An antibody Fv against a tetratricopeptide repeat protein from Streptomyces

The surface covered by the antibody lay across the ends of several helices in a tetratricopeptide repeat protein from Streptomyces. It took in two short loops between helices and a stretch of the C-terminal tail, and it was largely polar, with many acidic residues.

Target sequence: METLRGAHDQLLARKDLRMAARVRVAIGAAHDHLGETDEAVRALREGAAALRDEEATHYEAQALVALADIQERAQGDPQEVRAHLERALEIYEAGGSPRAGELRERLTGGDDVTG

Starting Fv: VH: QVQLQQSGAELVKPGASVKLSCKASGYDFTDYSIYWVKQRPGQGLEWIGEIYPEEDSTNFNEKFKSKATLTVDKSSSTAYMQLSSLTSEDSAVYYCTRSARRRYWGQGTLVTVSA VL: DIQMTQSPASLSVSVGETVTITCRASENVSKYLAWYQQKQGKSPQLLVYASSTLADGVPSRFSGSGSGTQYSLKINSLQSEDFGSYYCQHTVARPWTFGGGTKLEIK

Co-folded model of the target and the binder:
Amino acid sequence: METLRGAHDQLLARKDLRMAARVRVAIGAAHDHLGETDEAVRALREGAAALRDEEATHYEAQALVALADIQERAQGDPQEVRAHLERALEIYEAGGSPRAGELRERLTGGDDVTG
Amino acid sequence: QVQLQQSGAELVKPGASVKLSCKASGYDFTDYSIYWVKQRPGQGLEWIGEIYPEEDSTNFNEKFKSKATLTVDKSSSTAYMQLSSLTSEDSAVYYCTRSARRRYWGQGTLVTVSA
Amino acid sequence: DIQMTQSPASLSVSVGETVTITCRASENVSKYLAWYQQKQGKSPQLLVYASSTLADGVPSRFSGSGSGTQYSLKINSLQSEDFGSYYCQHTVARPWTFGGGTKLEIK
Repeated sequence: METLRGAHDQLLARKDLRMAARVRVAIGAAHDHLGETDEAVRALREGAAALRDEEATHYEAQALVALADIQERAQGDPQEVRAHLERALEIYEAGGSPRAGELRERLTGGDDVTG
Repeated sequence: QVQLQQSGAELVKPGASVKLSCKASGYDFTDYSIYWVKQRPGQGLEWIGEIYPEEDSTNFNEKFKSKATLTVDKSSSTAYMQLSSLTSEDSAVYYCTRSARRRYWGQGTLVTVSA
Repeated sequence: DIQMTQSPASLSVSVGETVTITCRASENVSKYLAWYQQKQGKSPQLLVYASSTLADGVPSRFSGSGSGTQYSLKINSLQSEDFGSYYCQHTVARPWTFGGGTKLEIK
């Protein structure tokens, strides 16, 4: 964890905002592996928002799906989960990604499936 | 239909070990973690720990870290919990459940530790 | 670990009454708070998650509320099938600890 936070701070200092956002997402994943759900959710939210600001929409969609998966497993707010998946679906549909079909099914029928 | 079928009741001697099983059906076993709960007679619920079948990784309540070992067999969609160095304090019903938005619970396995 | 203090430990009530059970966490659980019902000899069953979201098939007489460290389960117009034990559980960090339980008995 300390290595990731150090890398994040250095990337921010260099104004490499796209890579800093990707490291923020990795910090979220590390929190999840440690069982620290609230910290994981916070880091993933911040990372996804930063990726959106940098127009890194492919990485934003991946972060949002990861965020939704974590929140579902922890029985988090279902309206927030749905909002994340809907945004990821918008991105995948605009890009013609085959992942769009899976998300459509998840949003319309699969209430327990994470993909 | 999602089901978690647990192994039958166990009568064991102090100092022995026992291995409990939890067979999952009705969903993709690797999509969700399984966690285990202890309930002593007339007592509340204690979270023991969880296992992620895809990664074979675990998180434990510190109280149970030296008592319980969690494993999975992906080919049979079965999670296992081994309890070691049994004492009368380990006499309880043990439940498995799936870590998803919906919590499907096994029926419980009674373990009785008796001289 | 986050301790969950549930009250009351037991409660004697009549059918038709309204019941409130409370759960206090030792630190913020950010609405990662679930309520379970357990009938004698049965597995726990999910009633509420995310503080206030009813699980599928749960009657609307059940409602959850709260944020931060203070959460409540309310049962309006109690029915005979509602007697049993109730537990809160947080899922904000591992371990996912439970409250001590509330036994709801017929008066």

Numbering runs sequentially along each chain and follows no antibody scheme. Binder residues are marked VH or VL, and all others belong to the target. Every structure and every change in binding was computed rather than measured. Each round made replacements in the best design so far, called the reference.

In round 1, VH Arg98→Leu + VL Trp96→Arg made the Fv a far poorer predicted binder than the starting design. VH Arg98 had formed a salt bridge with Asp112 in the target's tail, and VL Trp96 had rested against Ala74. The variant could not be placed reliably on the target, so its contacts were unknown. Leucine cannot form a salt bridge, and arginine puts a charge where an aromatic ring had met a small nonpolar residue, so either could have been responsible. The starting design remained the reference.

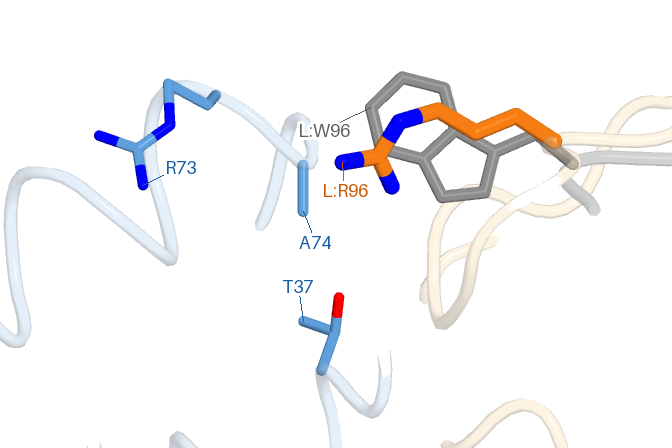
VL Trp96→Arg, with the old side chain in gray, the new one in orange, and target Thr37, Arg73 and Ala74 in blue. Dashes in these pictures mark polar contacts in a single prediction; some don't hold up in repeat predictions, and the text doesn't count them.

In round 2, VH Tyr52→Arg + VL Ala93→Asn was predicted to be a strongly affinity-enhancing change. VH Tyr52 had only grazed Arg73, whereas the arginine formed a salt bridge with Asp32 and hydrogen-bonded to its backbone, despite lying near the like charge of Arg73. VL Ala93 had scarcely reached Gly35 and Thr37. The asparagine lay against Glu36 and hydrogen-bonded to the backbone of Thr37 and Asp38 and to the Asp38 side chain, a role that suits an amide able to both donate and accept.

These gains apparently outweighed the loss of hydrogen bonds from VH Arg101 and VH Arg103 to the target backbone, although the credit could not be divided between the replacements. Both were carried forward in the new reference.

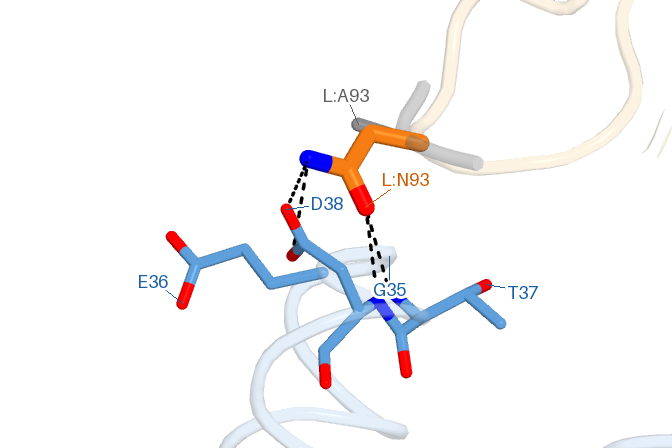
VL Ala93→Asn beside target Gly35, Glu36, Thr37 and Asp38.

In round 3, VH Ser99→Gln + VL Thr91→Ser was neutral for predicted binding. Glutamine at VH 99, like serine, made only marginal contact with Arg73. VL Ser91 still lay against Ala74 and hydrogen-bonded to its backbone, which suggested that the methyl group of threonine was dispensable. The reference was kept.

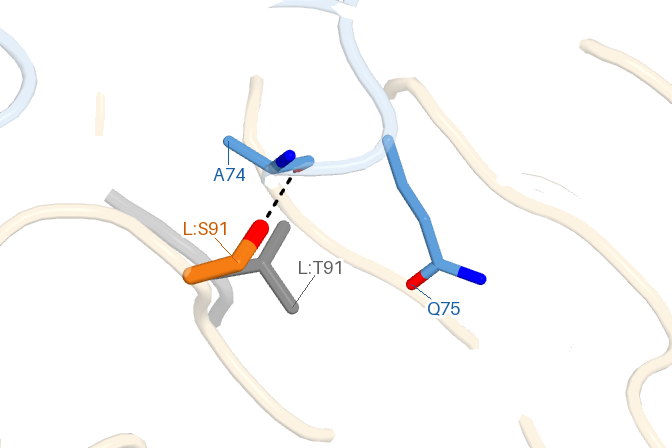
VL Thr91→Ser beside target Ala74 and Gln75.

In round 4, after VL Asn93→Tyr, modelled binding deteriorated. The tyrosine merely brushed Gly35, Glu36 and Thr37, and the asparagine's hydrogen bonds to Thr37 and Asp38 were gone. As a lone replacement, it tied the loss to this position, where a compact amide probably matched the loop's polar groups better than a bulky ring could. It was not adopted.

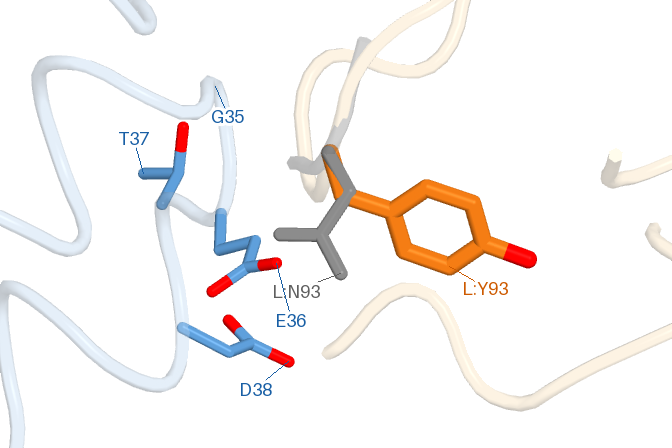
VL Asn93→Tyr with target Gly35, Glu36, Thr37 and Asp38.

Round 5 tried VH Arg102→Ser + VL Asn93→His, which impaired predicted binding. Histidine stayed against Glu36 but reproduced none of the amide's hydrogen bonds. VH Arg102 had hardly touched Asp112, and the serine gained hydrogen bonding to Gln75, but neighbouring VH Arg103 lost its own hold on that residue. The heavy chain thus seemed to trade one contact for another while the light chain gave up a polar network. Neither replacement was retained.

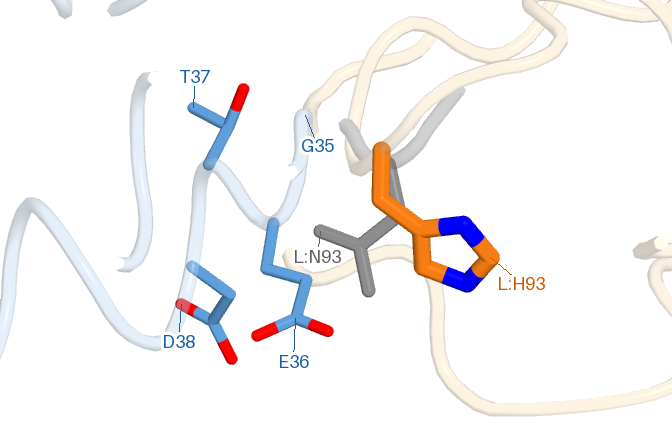
VL Asn93→His with target Gly35, Glu36, Thr37 and Asp38.

In round 6, VH Ser99→Gln + VH Arg102→Lys gave a binder expected to be tighter than the reference. Both CDR-H3 positions had been at the fringe of the interface, near Arg73 and Asp112 respectively. Now VH Gln99 packed against Arg73, and VH Lys102 against Asp111, keeping a positive charge by the acidic tail, though without a salt bridge. The glutamine had brought no evident benefit in round 3, which hinted at a role for the lysine or the combination, but neither was tested alone. The variant became the reference.

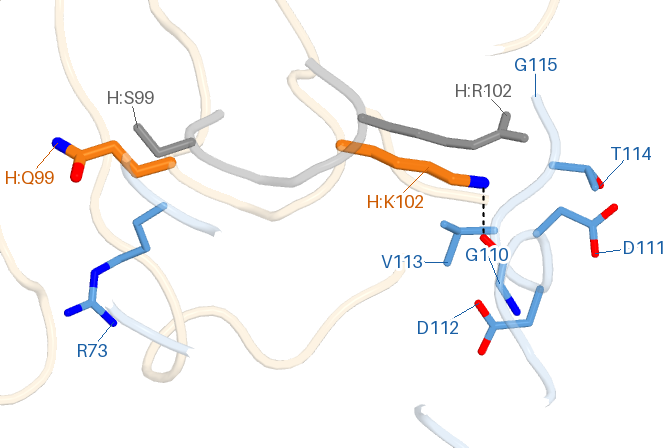
VH Ser99→Gln + VH Arg102→Lys with target Arg73 and the tail from Gly110 to Gly115.

In round 7, VH Arg101→Lys left the Fv a roughly equivalent binder in the prediction. The arginine had lain against Glu72 and formed a salt bridge with it, while the lysine settled against Asp111. With acidic residues on both sides, a cation here could apparently change partners at little cost. The reference kept its arginine.

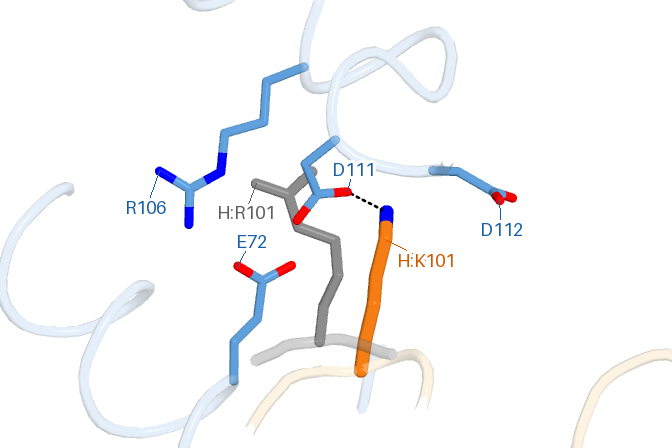
VH Arg101→Lys among target Glu72, Arg106, Asp111 and Asp112.

In round 8, VL Val92→Leu was computed to enhance affinity. Valine had packed against Asp38 while its backbone hydrogen-bonded to Thr37. Leucine preserved both contacts and also packed against Thr37, so its extra reach probably covered more surface without disturbing the main chain. Although VH Gln99 lost its packing against Arg73, the leucine variant became the reference.

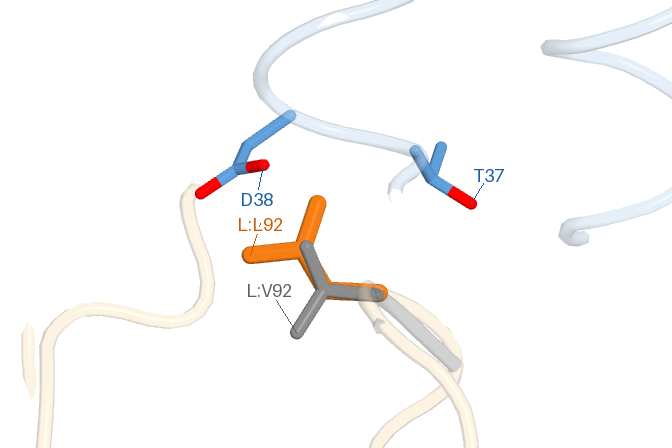
VL Val92→Leu beside target Thr37 and Asp38.

In round 9, VL Tyr32→Lys + VL Tyr49→Lys was highly unfavorable for predicted binding. VL Tyr32 had covered Ala74 and Gly76, and the framework residue VL Tyr49 had covered Gln75 and Pro78. No dependable model of the variant complex emerged. These target residues are uncharged, despite the acidity of the wider site, and plausibly suited broad rings better than flexible cations. The pair was discarded.

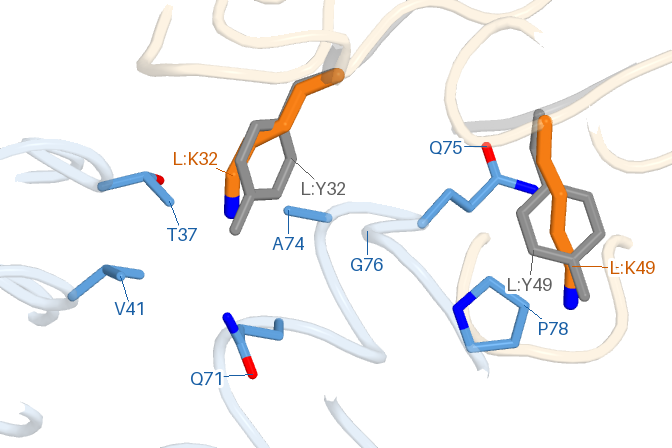
VL Tyr32→Lys + VL Tyr49→Lys, laid onto the reference's pose, near target Ala74, Gln75, Gly76 and Pro78.

In round 10, after VL Arg94→Phe, computed binding remained comparable. Phenylalanine kept the packing and the main-chain hydrogen bond with Gly35. It gave up a hydrogen bond to Thr37 but also removed a positive charge from beside Arg73, and these effects may have cancelled. The reference was unchanged.

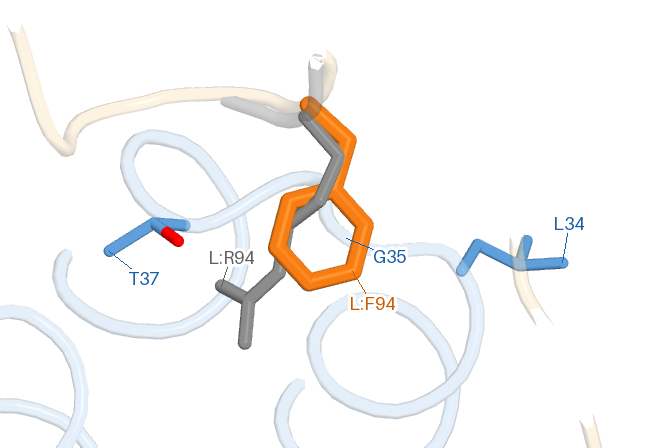
VL Arg94→Phe beside target Leu34, Gly35 and Thr37.

Round 11 tried VL Tyr49→Leu + VL Asn93→Ser, which severely impaired modelled binding. Leucine still met Gln75 but no longer reached Pro78. Serine, though polar, made only glancing contact with Gly35 and Thr37, and was presumably too short to rebuild the asparagine's hydrogen bonds. Contact had thinned at two separate parts of the site, and the share of each was unresolved. Both replacements were dropped.

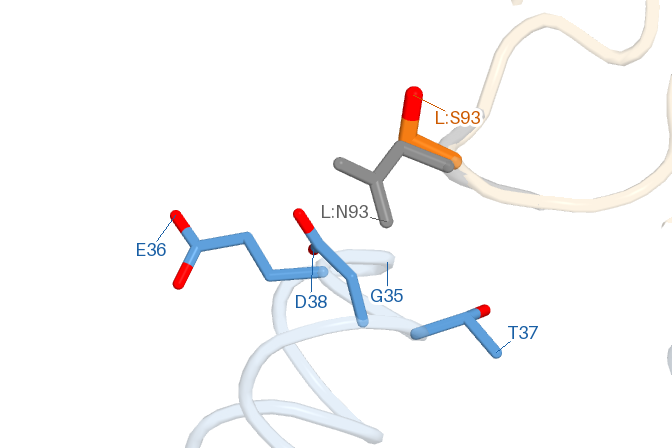
VL Asn93→Ser with target Gly35, Glu36, Thr37 and Asp38.

In round 12, VH Arg98→Lys + VL Tyr32→Ala gave a binder expected to be looser than the reference. Lysine retained the charge but lost the salt bridge to Asp112 and only skimmed Val113, suggesting that this pairing needed the reach or shape of arginine. Alanine made no lasting contact where the ring had covered Ala74 and Gly76. A new hydrogen bond from VH Glu55 to His33 evidently did not compensate, and the reference stood.

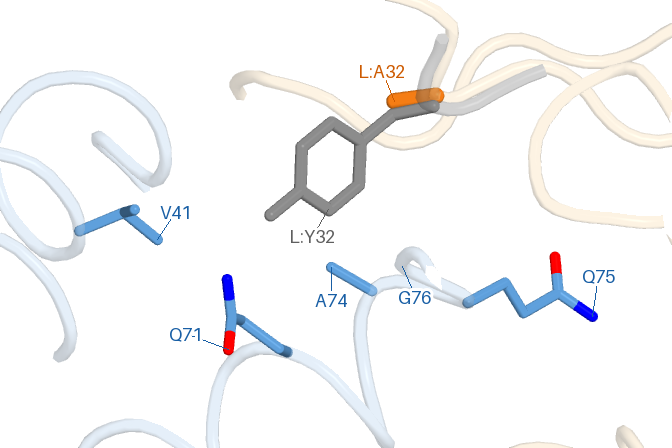
VL Tyr32→Ala near target Val41, Gln71, Ala74, Gln75 and Gly76.

In round 13, VH Arg52→Tyr + VL Asn93→Lys made the Fv a much poorer predicted binder. Restoring the tyrosine removed the salt bridge and hydrogen bond to Asp32. Lysine made only faint contact with Gly35, Thr37 and Asp38, even though its charge complemented the aspartate, and VL Leu92 lost its packing against Thr37. The result agreed with round 2, again without separating the two positions. The variant was set aside.

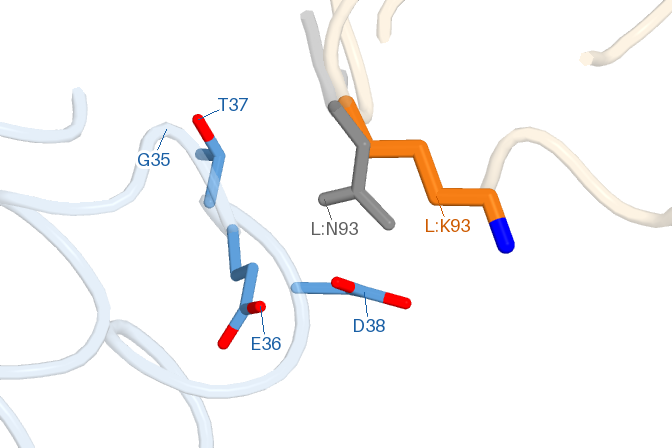
VL Asn93→Lys with target Gly35, Glu36, Thr37 and Asp38.

In round 14, VH Asn59→Tyr + VH Lys102→Gly was predicted to be affinity-neutral. The tyrosine packed against Leu34 and Gly35, which asparagine had scarcely reached, while glycine gave up the contact with Asp111. Elsewhere, VH Gln99 gained contacts with Arg73 and Gln75, and VH Arg52 lost its bond to the Asp32 backbone. Gains and losses may have balanced, and the reference was retained.

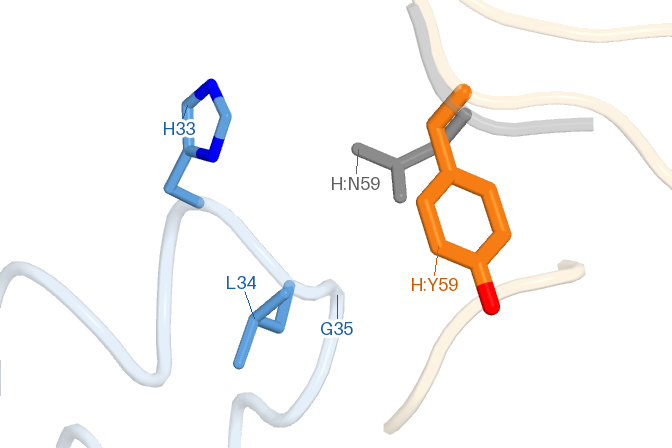
VH Asn59→Tyr beside target His33, Leu34 and Gly35.

In round 15, after VH Tyr32→Asn + VL Asn93→Ala, predicted binding deteriorated sharply. VH Tyr32 had been only just in touch with Asp112, and its replacement made no stable contact. Alanine at VL 93 lost the packing against Glu36 and the hydrogen bonds to Thr37 and Asp38, and VL Leu92 again ceased to pack against Thr37. The contacts pointed mainly to the light chain, although a contribution from VH 32 could not be excluded. Neither replacement was kept.

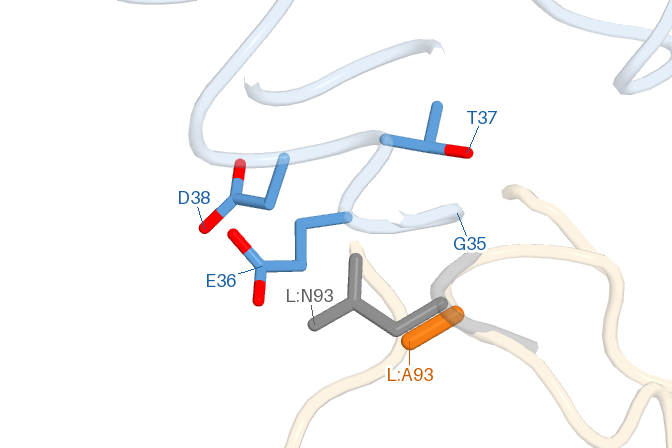
VL Asn93→Ala with target Gly35, Glu36, Thr37 and Asp38.

The best design overall was the reference established in round 8, carrying VH Tyr52→Arg + VH Ser99→Gln + VH Arg102→Lys + VL Val92→Leu + VL Ala93→Asn. It was predicted to bind far better than the starting Fv, and its interface was modelled with confidence.

Final Fv: VH: QVQLQQSGAELVKPGASVKLSCKASGYDFTDYSIYWVKQRPGQGLEWIGEIRPEEDSTNFNEKFKSKATLTVDKSSSTAYMQLSSLTSEDSAVYYCTRQARKRYWGQGTLVTVSA VL: DIQMTQSPASLSVSVGETVTITCRASENVSKYLAWYQQKQGKSPQLLVYASSTLADGVPSRFSGSGSGTQYSLKINSLQSEDFGSYYCQHTLNRPWTFGGGTKLEIK

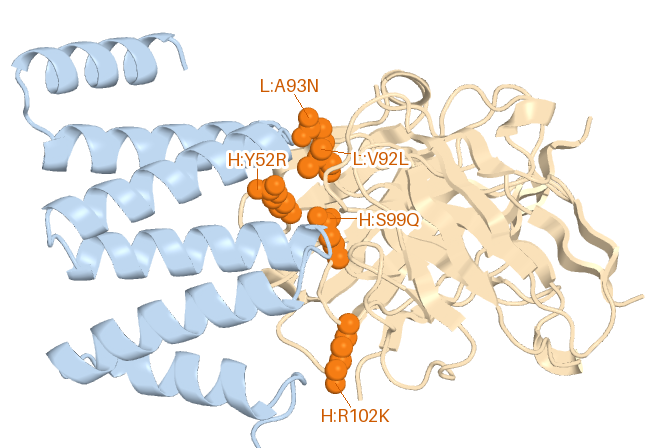
The whole final complex, with the target in pale blue, the binder in pale orange and the side chains that differ from the start as orange spheres.

Taken together, the predictions favored a different chemistry for each part of the site. Along target Gly35 to Asp38, they favored leucine at VL 92 for packing and asparagine at VL 93 for hydrogen bonding. Along Ala74 to Pro78, they favored keeping the aromatic rings of VL Tyr32, VL Tyr49 and VL Trp96, with a small hydroxyl side chain at VL 91 and with VH Arg103 on Gln75. At the acidic edges they favored cations: VH Arg52 at Asp32, VH Arg98 at Asp112 and VH Lys102 against Asp111. The aromatic and cationic preferences rested on paired replacements and were therefore less certain position by position.

VH 101 tolerated lysine, and VL 94 tolerated phenylalanine. The changes to avoid were exchanging the light-chain rings for charged or smaller side chains, giving up the salt bridges to Asp32 and Asp112, and replacing VL Asn93, since every variant that put tyrosine, histidine, serine, lysine or alanine in its place was predicted to bind less well. Even on this acidic target, added positive charge appeared to be favored only where it could pair with a particular carboxylate.